# A nanobody against a putative HD phosphohydrolase from Cocleimonas

The starting design is a 124-residue nanobody that sits over a short loop of its target, a putative HD phosphohydrolase from Cocleimonas, and reaches the helices nearby. Every structure here is predicted, and every verdict on binding is computed from those structures, not measured.

Target sequence: MRKISELQAFYTPDNQNKYNEALSQLQHAVQVAKLAEQNFATDAQIAACLLHDIGHLIFDTDLTLEDRDDVHEVHGAIILSQFFGPEVFQPVRYHVEAKRYLCTIDSHYYNDLSPTSKQSLKLQGGRYQNTQQIKAFENKPYFKEAVQLSRFDDCGKTSENSNADFDHYLPLLNSLHAYAS

Starting nanobody: QVQLVESGGGLVQPGGSLRLSCAASGFTISNYRMAWFRQAPGKEREGVSWLRVRLDRTTYVDSVKDRFTISRHNANNTVYLQMNMLKPEDTAIYYCAAVEANVFVINIEDLAYWGQGTQVTVSS

Structure prediction before any mutation:
Amino acid sequence: MRKISELQAFYTPDNQNKYNEALSQLQHAVQVAKLAEQNFATDAQIAACLLHDIGHLIFDTDLTLEDRDDVHEVHGAIILSQFFGPEVFQPVRYHVEAKRYLCTIDSHYYNDLSPTSKQSLKLQGGRYQNTQQIKAFENKPYFKEAVQLSRFDDCGKTSENSNADFDHYLPLLNSLHAYAS
Amino acid sequence: QVQLVESGGGLVQPGGSLRLSCAASGFTISNYRMAWFRQAPGKEREGVSWLRVRLDRTTYVDSVKDRFTISRHNANNTVYLQMNMLKPEDTAIYYCAAVEANVFVINIEDLAYWGQGTQVTVSS
Repeated sequence: MRKISELQAFYTPDNQNKYNEALSQLQHAVQVAKLAEQNFATDAQIAACLLHDIGHLIFDTDLTLEDRDDVHEVHGAIILSQFFGPEVFQPVRYHVEAKRYLCTIDSHYYNDLSPTSKQSLKLQGGRYQNTQQIKAFENKPYFKEAVQLSRFDDCGKTSENSNADFDHYLPLLNSLHAYAS
Repeated sequence: QVQLVESGGGLVQPGGSLRLSCAASGFTISNYRMAWFRQAPGKEREGVSWLRVRLDRTTYVDSVKDRFTISRHNANNTVYLQMNMLKPEDTAIYYCAAVEANVFVINIEDLAYWGQGTQVTVSS
């Protein structure tokens, strides 16, 4: 994955079954990136917001696992590490764990989750159970950025019609890619 | 010493226009995110518009999109906010703010530099 156009291709697949999923993911990606932009985020954080769910768009070449948690954040971060520095891929890597963290330290955040979201949280490991787990996450690189990404991800679900155009972000992504190279 | 100095506020009728200026000294704006915030009476300070100077990339909150334009003049180290089709709800103190391009900010209160503010009043 060497050119930014190769990242863009995940959102425009040839396969018709994958096309509908990619379109839904692009709409969500743009909504979350717009929230980051409107909240004075760095270019790296905007890119992390835009691309955080790219792992959902990977075809598994090793056979499809139909399991409950697809660990999209791990696969997404691996892809993004080929294009960007840790300021982009580490928040993506940890944004699911950041949701677990928020659910642990903020009871309002947890209580506001839908039943579907609580079930997804449970499959992803649930709330942390002790202070040692909380502190271990707080020591992860880009911990604060991962938490902010998780918060923007939650807020992005309420946006309706927005810029659903990946090209709008190409100058920003190309700037970050050149720096990391 | 870093300073941001706003000017151009005033009283204007609904539908009118104003142009705000923010003169920066003590740093060159090219490596910064430059922003306009506003605070209406009894409300929290909110972002209005910002400019990522190196990329020449602008962002606006939805309530001002297509009415406000952020711009810059690098030789004068100055950022502008052109405000058109002003509404009573645009009445606020407008602040210029700045932070280096790559500095992570969680809360807007943590932005590195702020101006003194300039009052904009939209009233019949």

Numbering runs sequentially along each chain, without an antibody scheme. The binder's Arg33, Ala35, Trp50, Val99 and Leu111 gather around the target's loop residue Phe40. In CDR2, Arg52 and Arg57 form salt bridges with the target's Asp43 and Glu37, respectively. In CDR3, Phe104 lies against the target helix bearing Lys144, Glu145 and Gln148.

Each round mutates the binder and compares the result with the parent sequence, the best design so far.

## CDR3 and the target's Phe40 loop

In CDR3, Ala101 grazes the target's Thr42, while Phe104 rests on Lys144, Glu145 and Gln148. Does Ala101Pro with Phe104Ile improve predicted binding?

No, it makes it far worse, and no reliable pose emerges. Isoleucine lacks the broad ring that covers the helix, and proline restricts the loop's backbone. Either could be responsible.

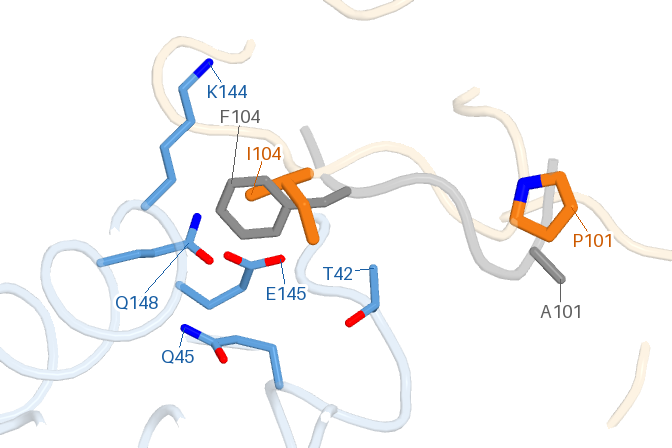
Phe104Ile and Ala101Pro near the target's Thr42, Lys144, Glu145 and Gln148, with old side chains gray, new ones orange and target residues blue. Each close-up shows one of several predicted models, with close polar atoms joined by dashes; the text follows the consensus of the predictions, so the two can differ.

Arg33 in CDR1 hydrogen-bonds to the target's backbone at Phe40 and Ala41, and Arg52 holds Ala41 and Asp43. Phe104 covers the Lys144 helix, and Leu111 touches Phe40. How should a variant with Arg33Pro, Arg52Pro, Phe104Tyr and Leu111Tyr rank against the parent sequence?

Far below it in predicted binding, with no dependable placement. Proline cannot donate the arginines' hydrogen bonds and may distort both CDRs, so little can be learned about the tyrosines.

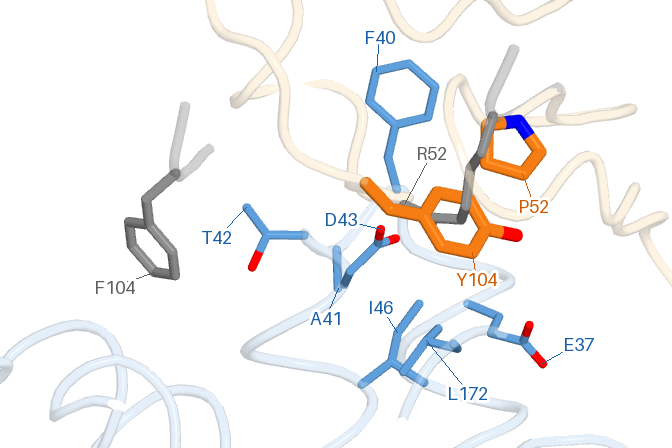
Phe104Tyr and Arg52Pro, with the designs superimposed, near the target's Glu37, Phe40 to Asp43 and Ile46.

Ala101 and Asn102 of CDR3 both just brush the target's Thr42. Is predicted binding worse or better with Ala101Gln and Asn102Lys?

Better, and this variant becomes the parent sequence. Gln101 and Lys102 still only brush Thr42, so their contacts do not explain the gain. Long polar side chains may simply suit this edge of the interface.

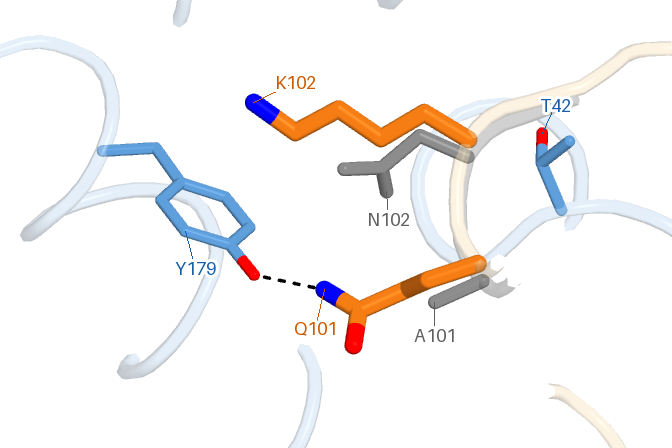
Ala101Gln and Asn102Lys beside the target's Thr42 and Tyr179.

## The arginines and the CDR3 ring

Arg33 engages the target's Phe40 and Thr42, and Arg57 bonds to Glu37 and His168. In CDR3, Val105 skims Gln148 and Ile106 leans on Lys144. Is binding impaired by Arg33Ile, Arg57Lys, Val105Thr and Ile106His?

Yes, it is predicted to be severely impaired, and the binder's position becomes uncertain. Isoleucine cannot replace Arg33's side-chain hydrogen bond, and lysine has less reach than arginine, though no single cause is isolated.

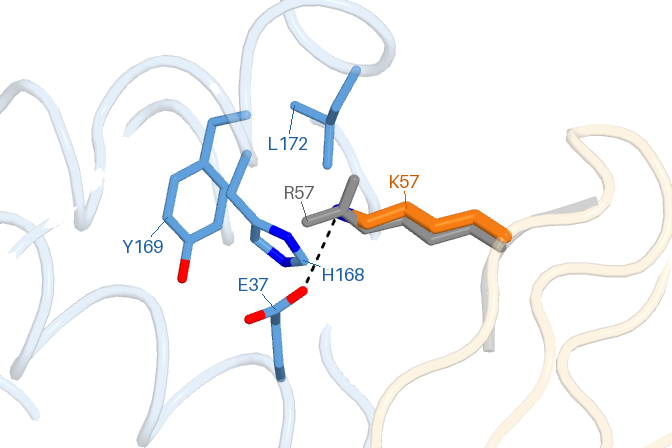
Arg57Lys among the target's Glu37, His168, Tyr169 and Leu172.

Arg57 links the target's Glu37 and His168, and Phe104 covers the Lys144 helix. Val103 grazes Thr42, while Leu111 now has no consistent contact. Does combining Arg57Lys, Val103Thr, Phe104Tyr and Leu111Phe improve binding?

No, the prediction is much worse and offers no trustworthy pose. The mutations look conservative, but lysine drops arginine's flat, multi-pronged head, and tyrosine adds a hydroxyl that may find no partner.

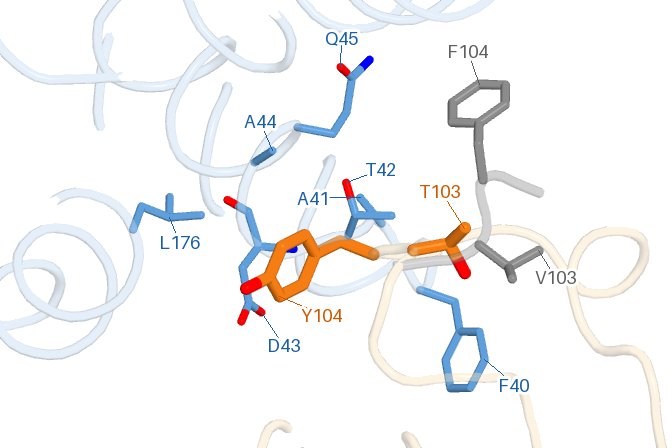
Phe104Tyr and Val103Thr, with the designs superimposed, near the target's Phe40 to Gln45 and Leu176.

Arg33 and Arg52 hold the target's Phe40 loop, Leu55 in CDR2 touches Leu172, and Phe104 lies on the Lys144 helix. Where should Arg33Asn, Arg52Leu, Leu55Pro and Phe104Val together rank against the parent sequence?

Far below it, with no convincing complex predicted. Every replacement is smaller, and the Arg52 salt bridge to Asp43 cannot survive, so several losses probably add up.

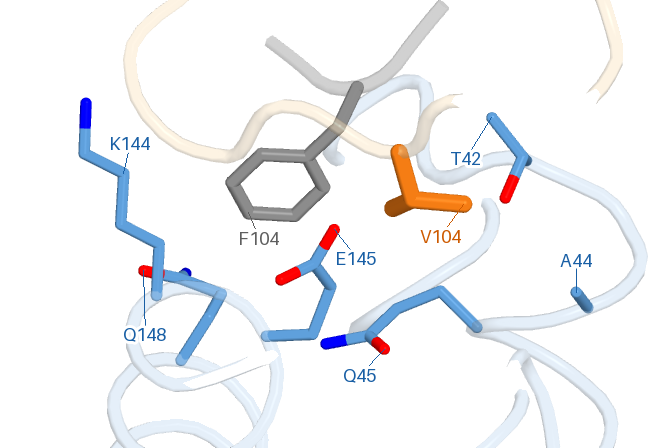
Phe104Val near the target's Thr42, Lys144, Glu145 and Gln148.

Arg52 reaches both the target's Ala41 backbone and Asp43, and Ile106 rests against Lys144. Is predicted binding worse or better with Arg52Lys and Ile106Val?

Far worse, and the pose is unresolved. Lysine keeps the charge but may not span both partners as arginine does. The shorter valine could also contribute.

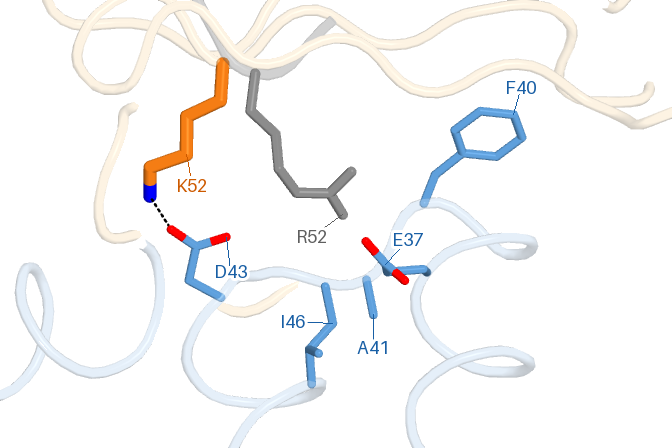
Arg52Lys near the target's Glu37, Phe40, Ala41, Asp43 and Ile46.

With Arg52 still bonded to the target's Ala41 and Asp43, and Lys102 skimming Thr42, is binding impaired by Arg52Asn and Lys102Ser?

Yes, the prediction is weaker, though a pose survives. Asn52 hydrogen-bonds to Asp43 but loses the salt bridge and the Ala41 bond, while Ser102 still skims Thr42. The binder's Val105 and Ala112 now meet Phe40, Val105 gains a backbone bond to Gln148, and Thr59 leaves Gln38. These gains apparently fail to make up for the arginine, the likelier of the two losses to matter.

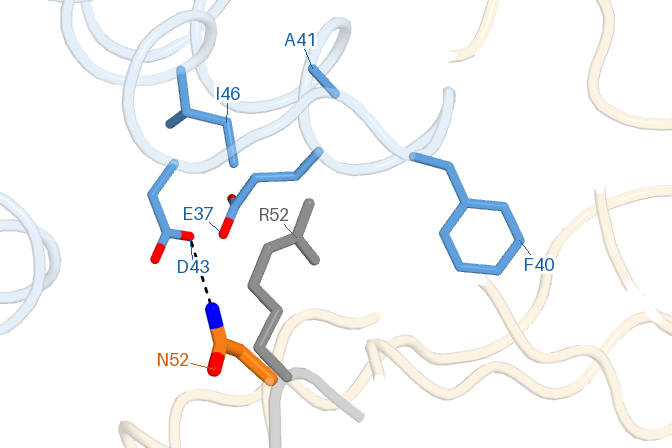
Arg52Asn near the target's Glu37, Phe40, Ala41, Asp43 and Ile46.

Arg57 bonds to the target's Glu37 and His168, and across the interface Phe104 covers Lys144, Glu145 and Gln148. Does Arg57Lys with Phe104Ile improve predicted binding?

No, it makes it much worse, leaving no credible pose. Both mutations have appeared in earlier setbacks, always in company. Keeping a positive charge at one site and a hydrophobic group at the other is not enough, which suggests that shape matters.

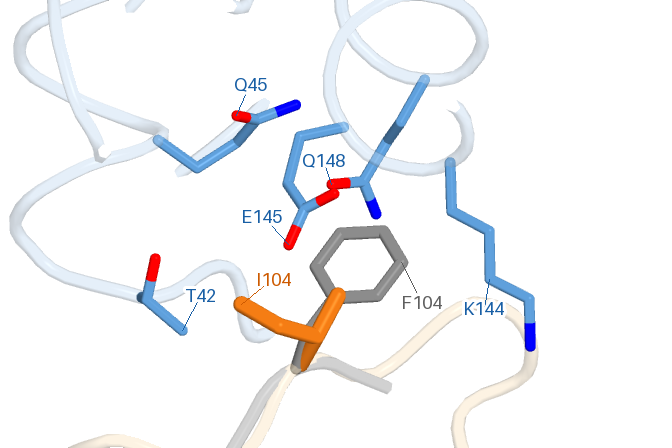
Phe104Ile near the target's Thr42, Gln45, Lys144, Glu145 and Gln148.

## CDR2 beside the target's Gln38

In CDR2, Leu55 touches the target's Leu172 and Thr59 sits against Gln38. How should the Leu55Phe and Thr59Arg variant rank against the parent sequence?

Far below it in expected binding, with no settled placement. Both side chains grow, so crowding against the helices is a plausible cause.

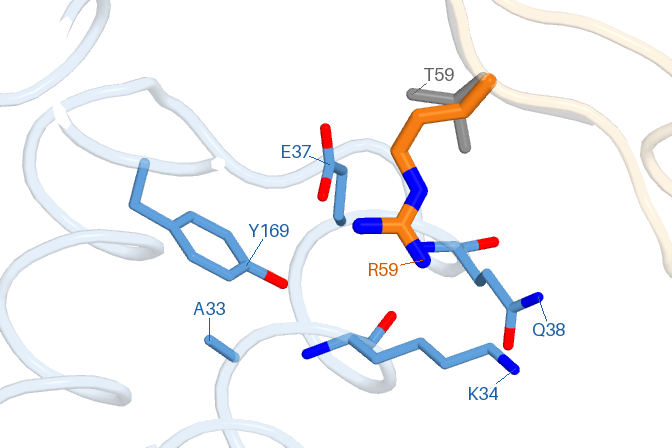
Thr59Arg, with the designs superimposed, near the target's Lys34, Glu37, Gln38 and Tyr169.

Thr59 contacts the target's Gln38, and Lys102 lies at the fringe by Thr42. Is predicted binding worse or better with Thr59Tyr and Lys102Phe?

Far worse, and the model cannot place the binder reliably. A second bulky replacement at position 59 hints at limited room, although an exposed phenylalanine at 102 might be costly too.

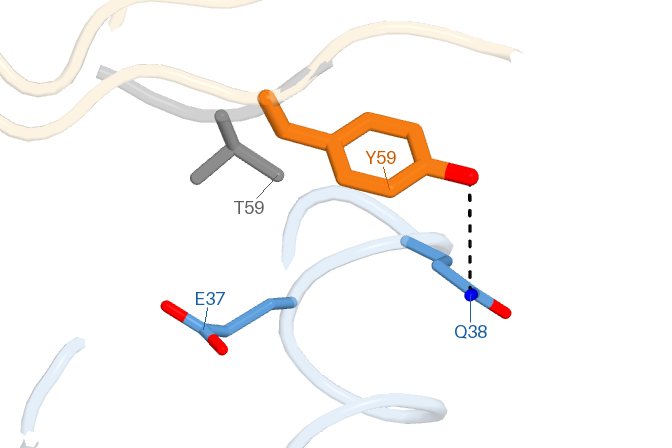
Thr59Tyr beside the target's Glu37 and Gln38.

## The Lys144 helix and the Phe40 loop

Ile106 in CDR3 leans on the target's Lys144. Is binding impaired by Ile106Glu?

Not at all; it is predicted to be enhanced, and Glu106 enters the parent sequence. The glutamate only lightly touches Lys144 and Gln148, with no salt bridge. The binder's Val105 gains a backbone hydrogen bond to Gln148, while Thr59 loses Gln38. This mutation stands alone and so earns the credit, perhaps because an acid suits the nearby lysine or lets the loop settle closer.

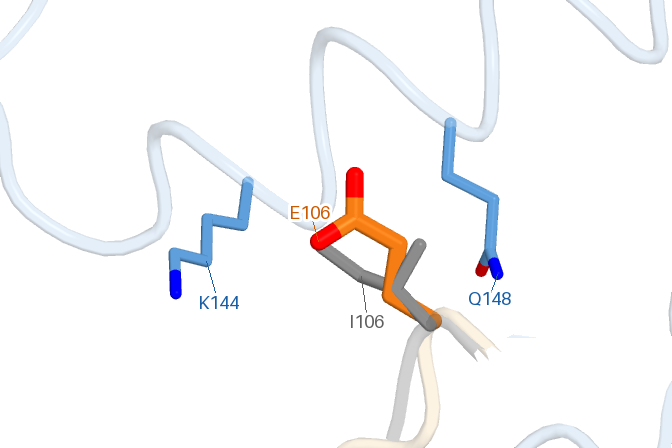
Ile106Glu beside the target's Lys144 and Gln148.

In CDR2, Trp50 now rests on the target's Phe40, and Arg52 holds Ala41 and Asp43. Does Trp50Tyr with Arg52Ser improve predicted binding?

No, it makes it far worse. Tyr50 still meets Phe40 and also touches Glu37, but Ser52 scarcely reaches Asp43. The binder's Thr59 gains a hydrogen bond to Glu37 and Val105 meets Phe40, while Leu55 leaves Leu172 and Arg57 loses contacts with His168. Losing Arg52's bonds probably loosens CDR2, though the smaller ring may share the blame.

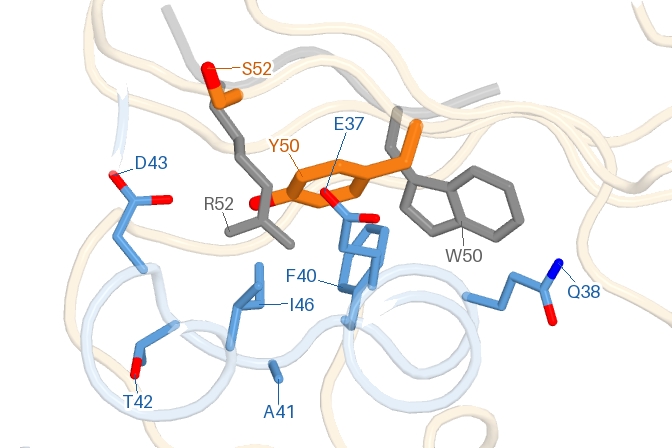
Trp50Tyr and Arg52Ser near the target's Glu37, Gln38, Phe40 to Asp43 and Ile46.

Arg52 bonds to the target's Ala41 and Asp43, Val103 grazes Thr42, Phe104 covers the Lys144 helix, and Leu111 again touches Phe40. How should Arg52Thr, Val103Tyr, Phe104Asn and Leu111Val rank against the parent sequence?

Far below it, with no firm pose predicted. Threonine cannot form the salt bridge, and a ring at 103 seemingly cannot offset the combined losses.

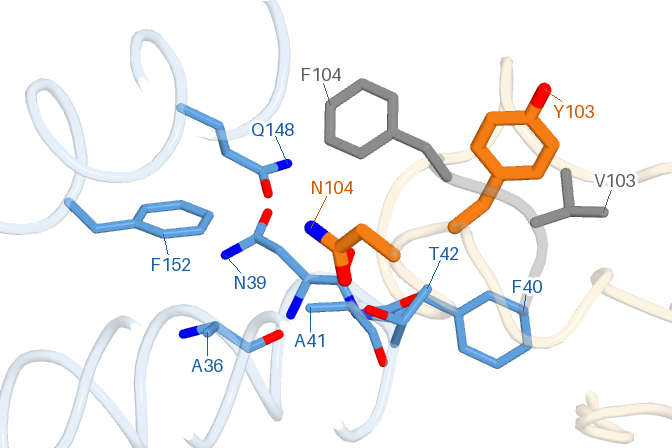
Phe104Asn and Val103Tyr, with the designs superimposed, near the target's Asn39 to Thr42, Gln148 and Phe152.

## The rim of the interface

Asn31 in CDR1 and Ala112 in CDR3 make no lasting target contact, while Lys102 and Val103 brush Thr42. Is predicted binding worse or better with Asn31Gly, Lys102Gly, Val103Thr and Ala112Pro?

Neither; it is about unchanged, and the parent sequence stays. Gly102 and Thr103 still brush Thr42, and the other two remain out of contact. These peripheral positions appear tolerant, and the lysine at 102 looks dispensable here.

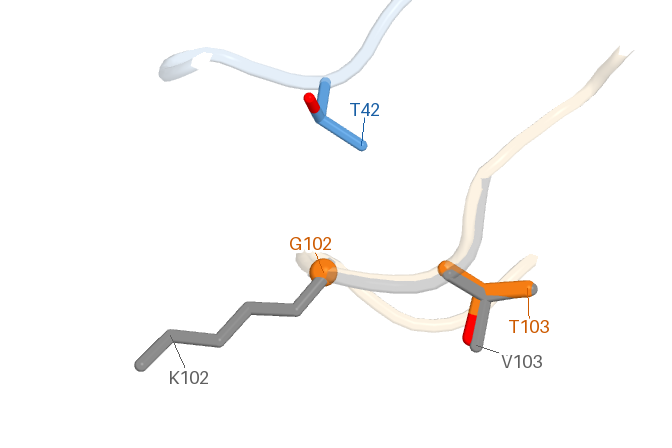
Lys102Gly and Val103Thr beside the target's Thr42.

Val53 in CDR2 and Asn107 in CDR3 have no regular target partner, Leu55 touches Leu172, and Val103 grazes Thr42. Is binding impaired by Val53Gly, Leu55Val, Val103Thr and Asn107Ser?

No, it is predicted to improve, and all four mutations are kept. Gly53 and Val55 make no steady contact, Thr103 still grazes Thr42, and Ser107 brushes Asn39.

The larger shifts lie elsewhere. The binder's Arg57 gives up its Glu37 salt bridge and His168 backbone bond and pairs with Asp43. Gly47 gains a backbone bond to Gln38, Trp50 meets Glu37, and Arg33 loses its bond to Ala41. Smaller side chains may let CDR2 reseat, but no one mutation can be credited.

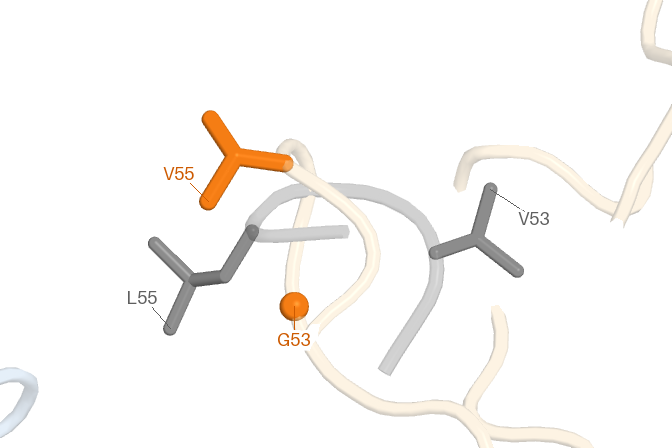
Leu55Val and Val53Gly, with the designs superimposed and no target residue close enough to draw.

## What the target wants

The best design carries Val53Gly, Leu55Val, Ala101Gln, Asn102Lys, Val103Thr, Ile106Glu and Asn107Ser. Its modelled interface is confident, and its predicted binding is far better than the starting design's.

Final nanobody: QVQLVESGGGLVQPGGSLRLSCAASGFTISNYRMAWFRQAPGKEREGVSWLRGRVDRTTYVDSVKDRFTISRHNANNTVYLQMNMLKPEDTAIYYCAAVEQKTFVESIEDLAYWGQGTQVTVSS

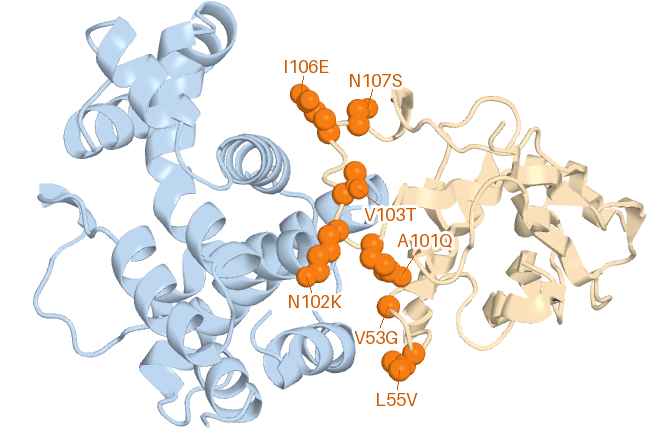
The whole final complex, with the target pale blue, the binder pale orange and side chains that differ from the start as orange spheres.

The predictions favor a largely hydrophobic cradle for the target's Phe40, built from the binder's Ala35, Phe37, Trp50, Ala97 and Val99, with Arg33 bonding to the loop's backbone. They favor arginine at 52 to hold the target's Ala41 and Asp43, arginine at 57 to reach a nearby acid, and phenylalanine at 104 against Lys144, Glu145 and Gln148. Every variant replacing one of these arginines or Phe104 fares worse, though always alongside other mutations.

At binder position 106, glutamate is favored over isoleucine. In the final model, Val105 and Glu106 make backbone hydrogen bonds to the target's Asn39 and Gln148, and Ile108 also engages Asn39. Compact residues suit binder positions 53, 55 and 59, where Thr59 bonds to the target's Glu37, while the rim at 102 and 103 accepts polar side chains.

The predictions argue against treating lysine as a substitute for arginine, putting proline in place of contact residues, replacing the ring at 104, and adding bulk beside the target's Gln38.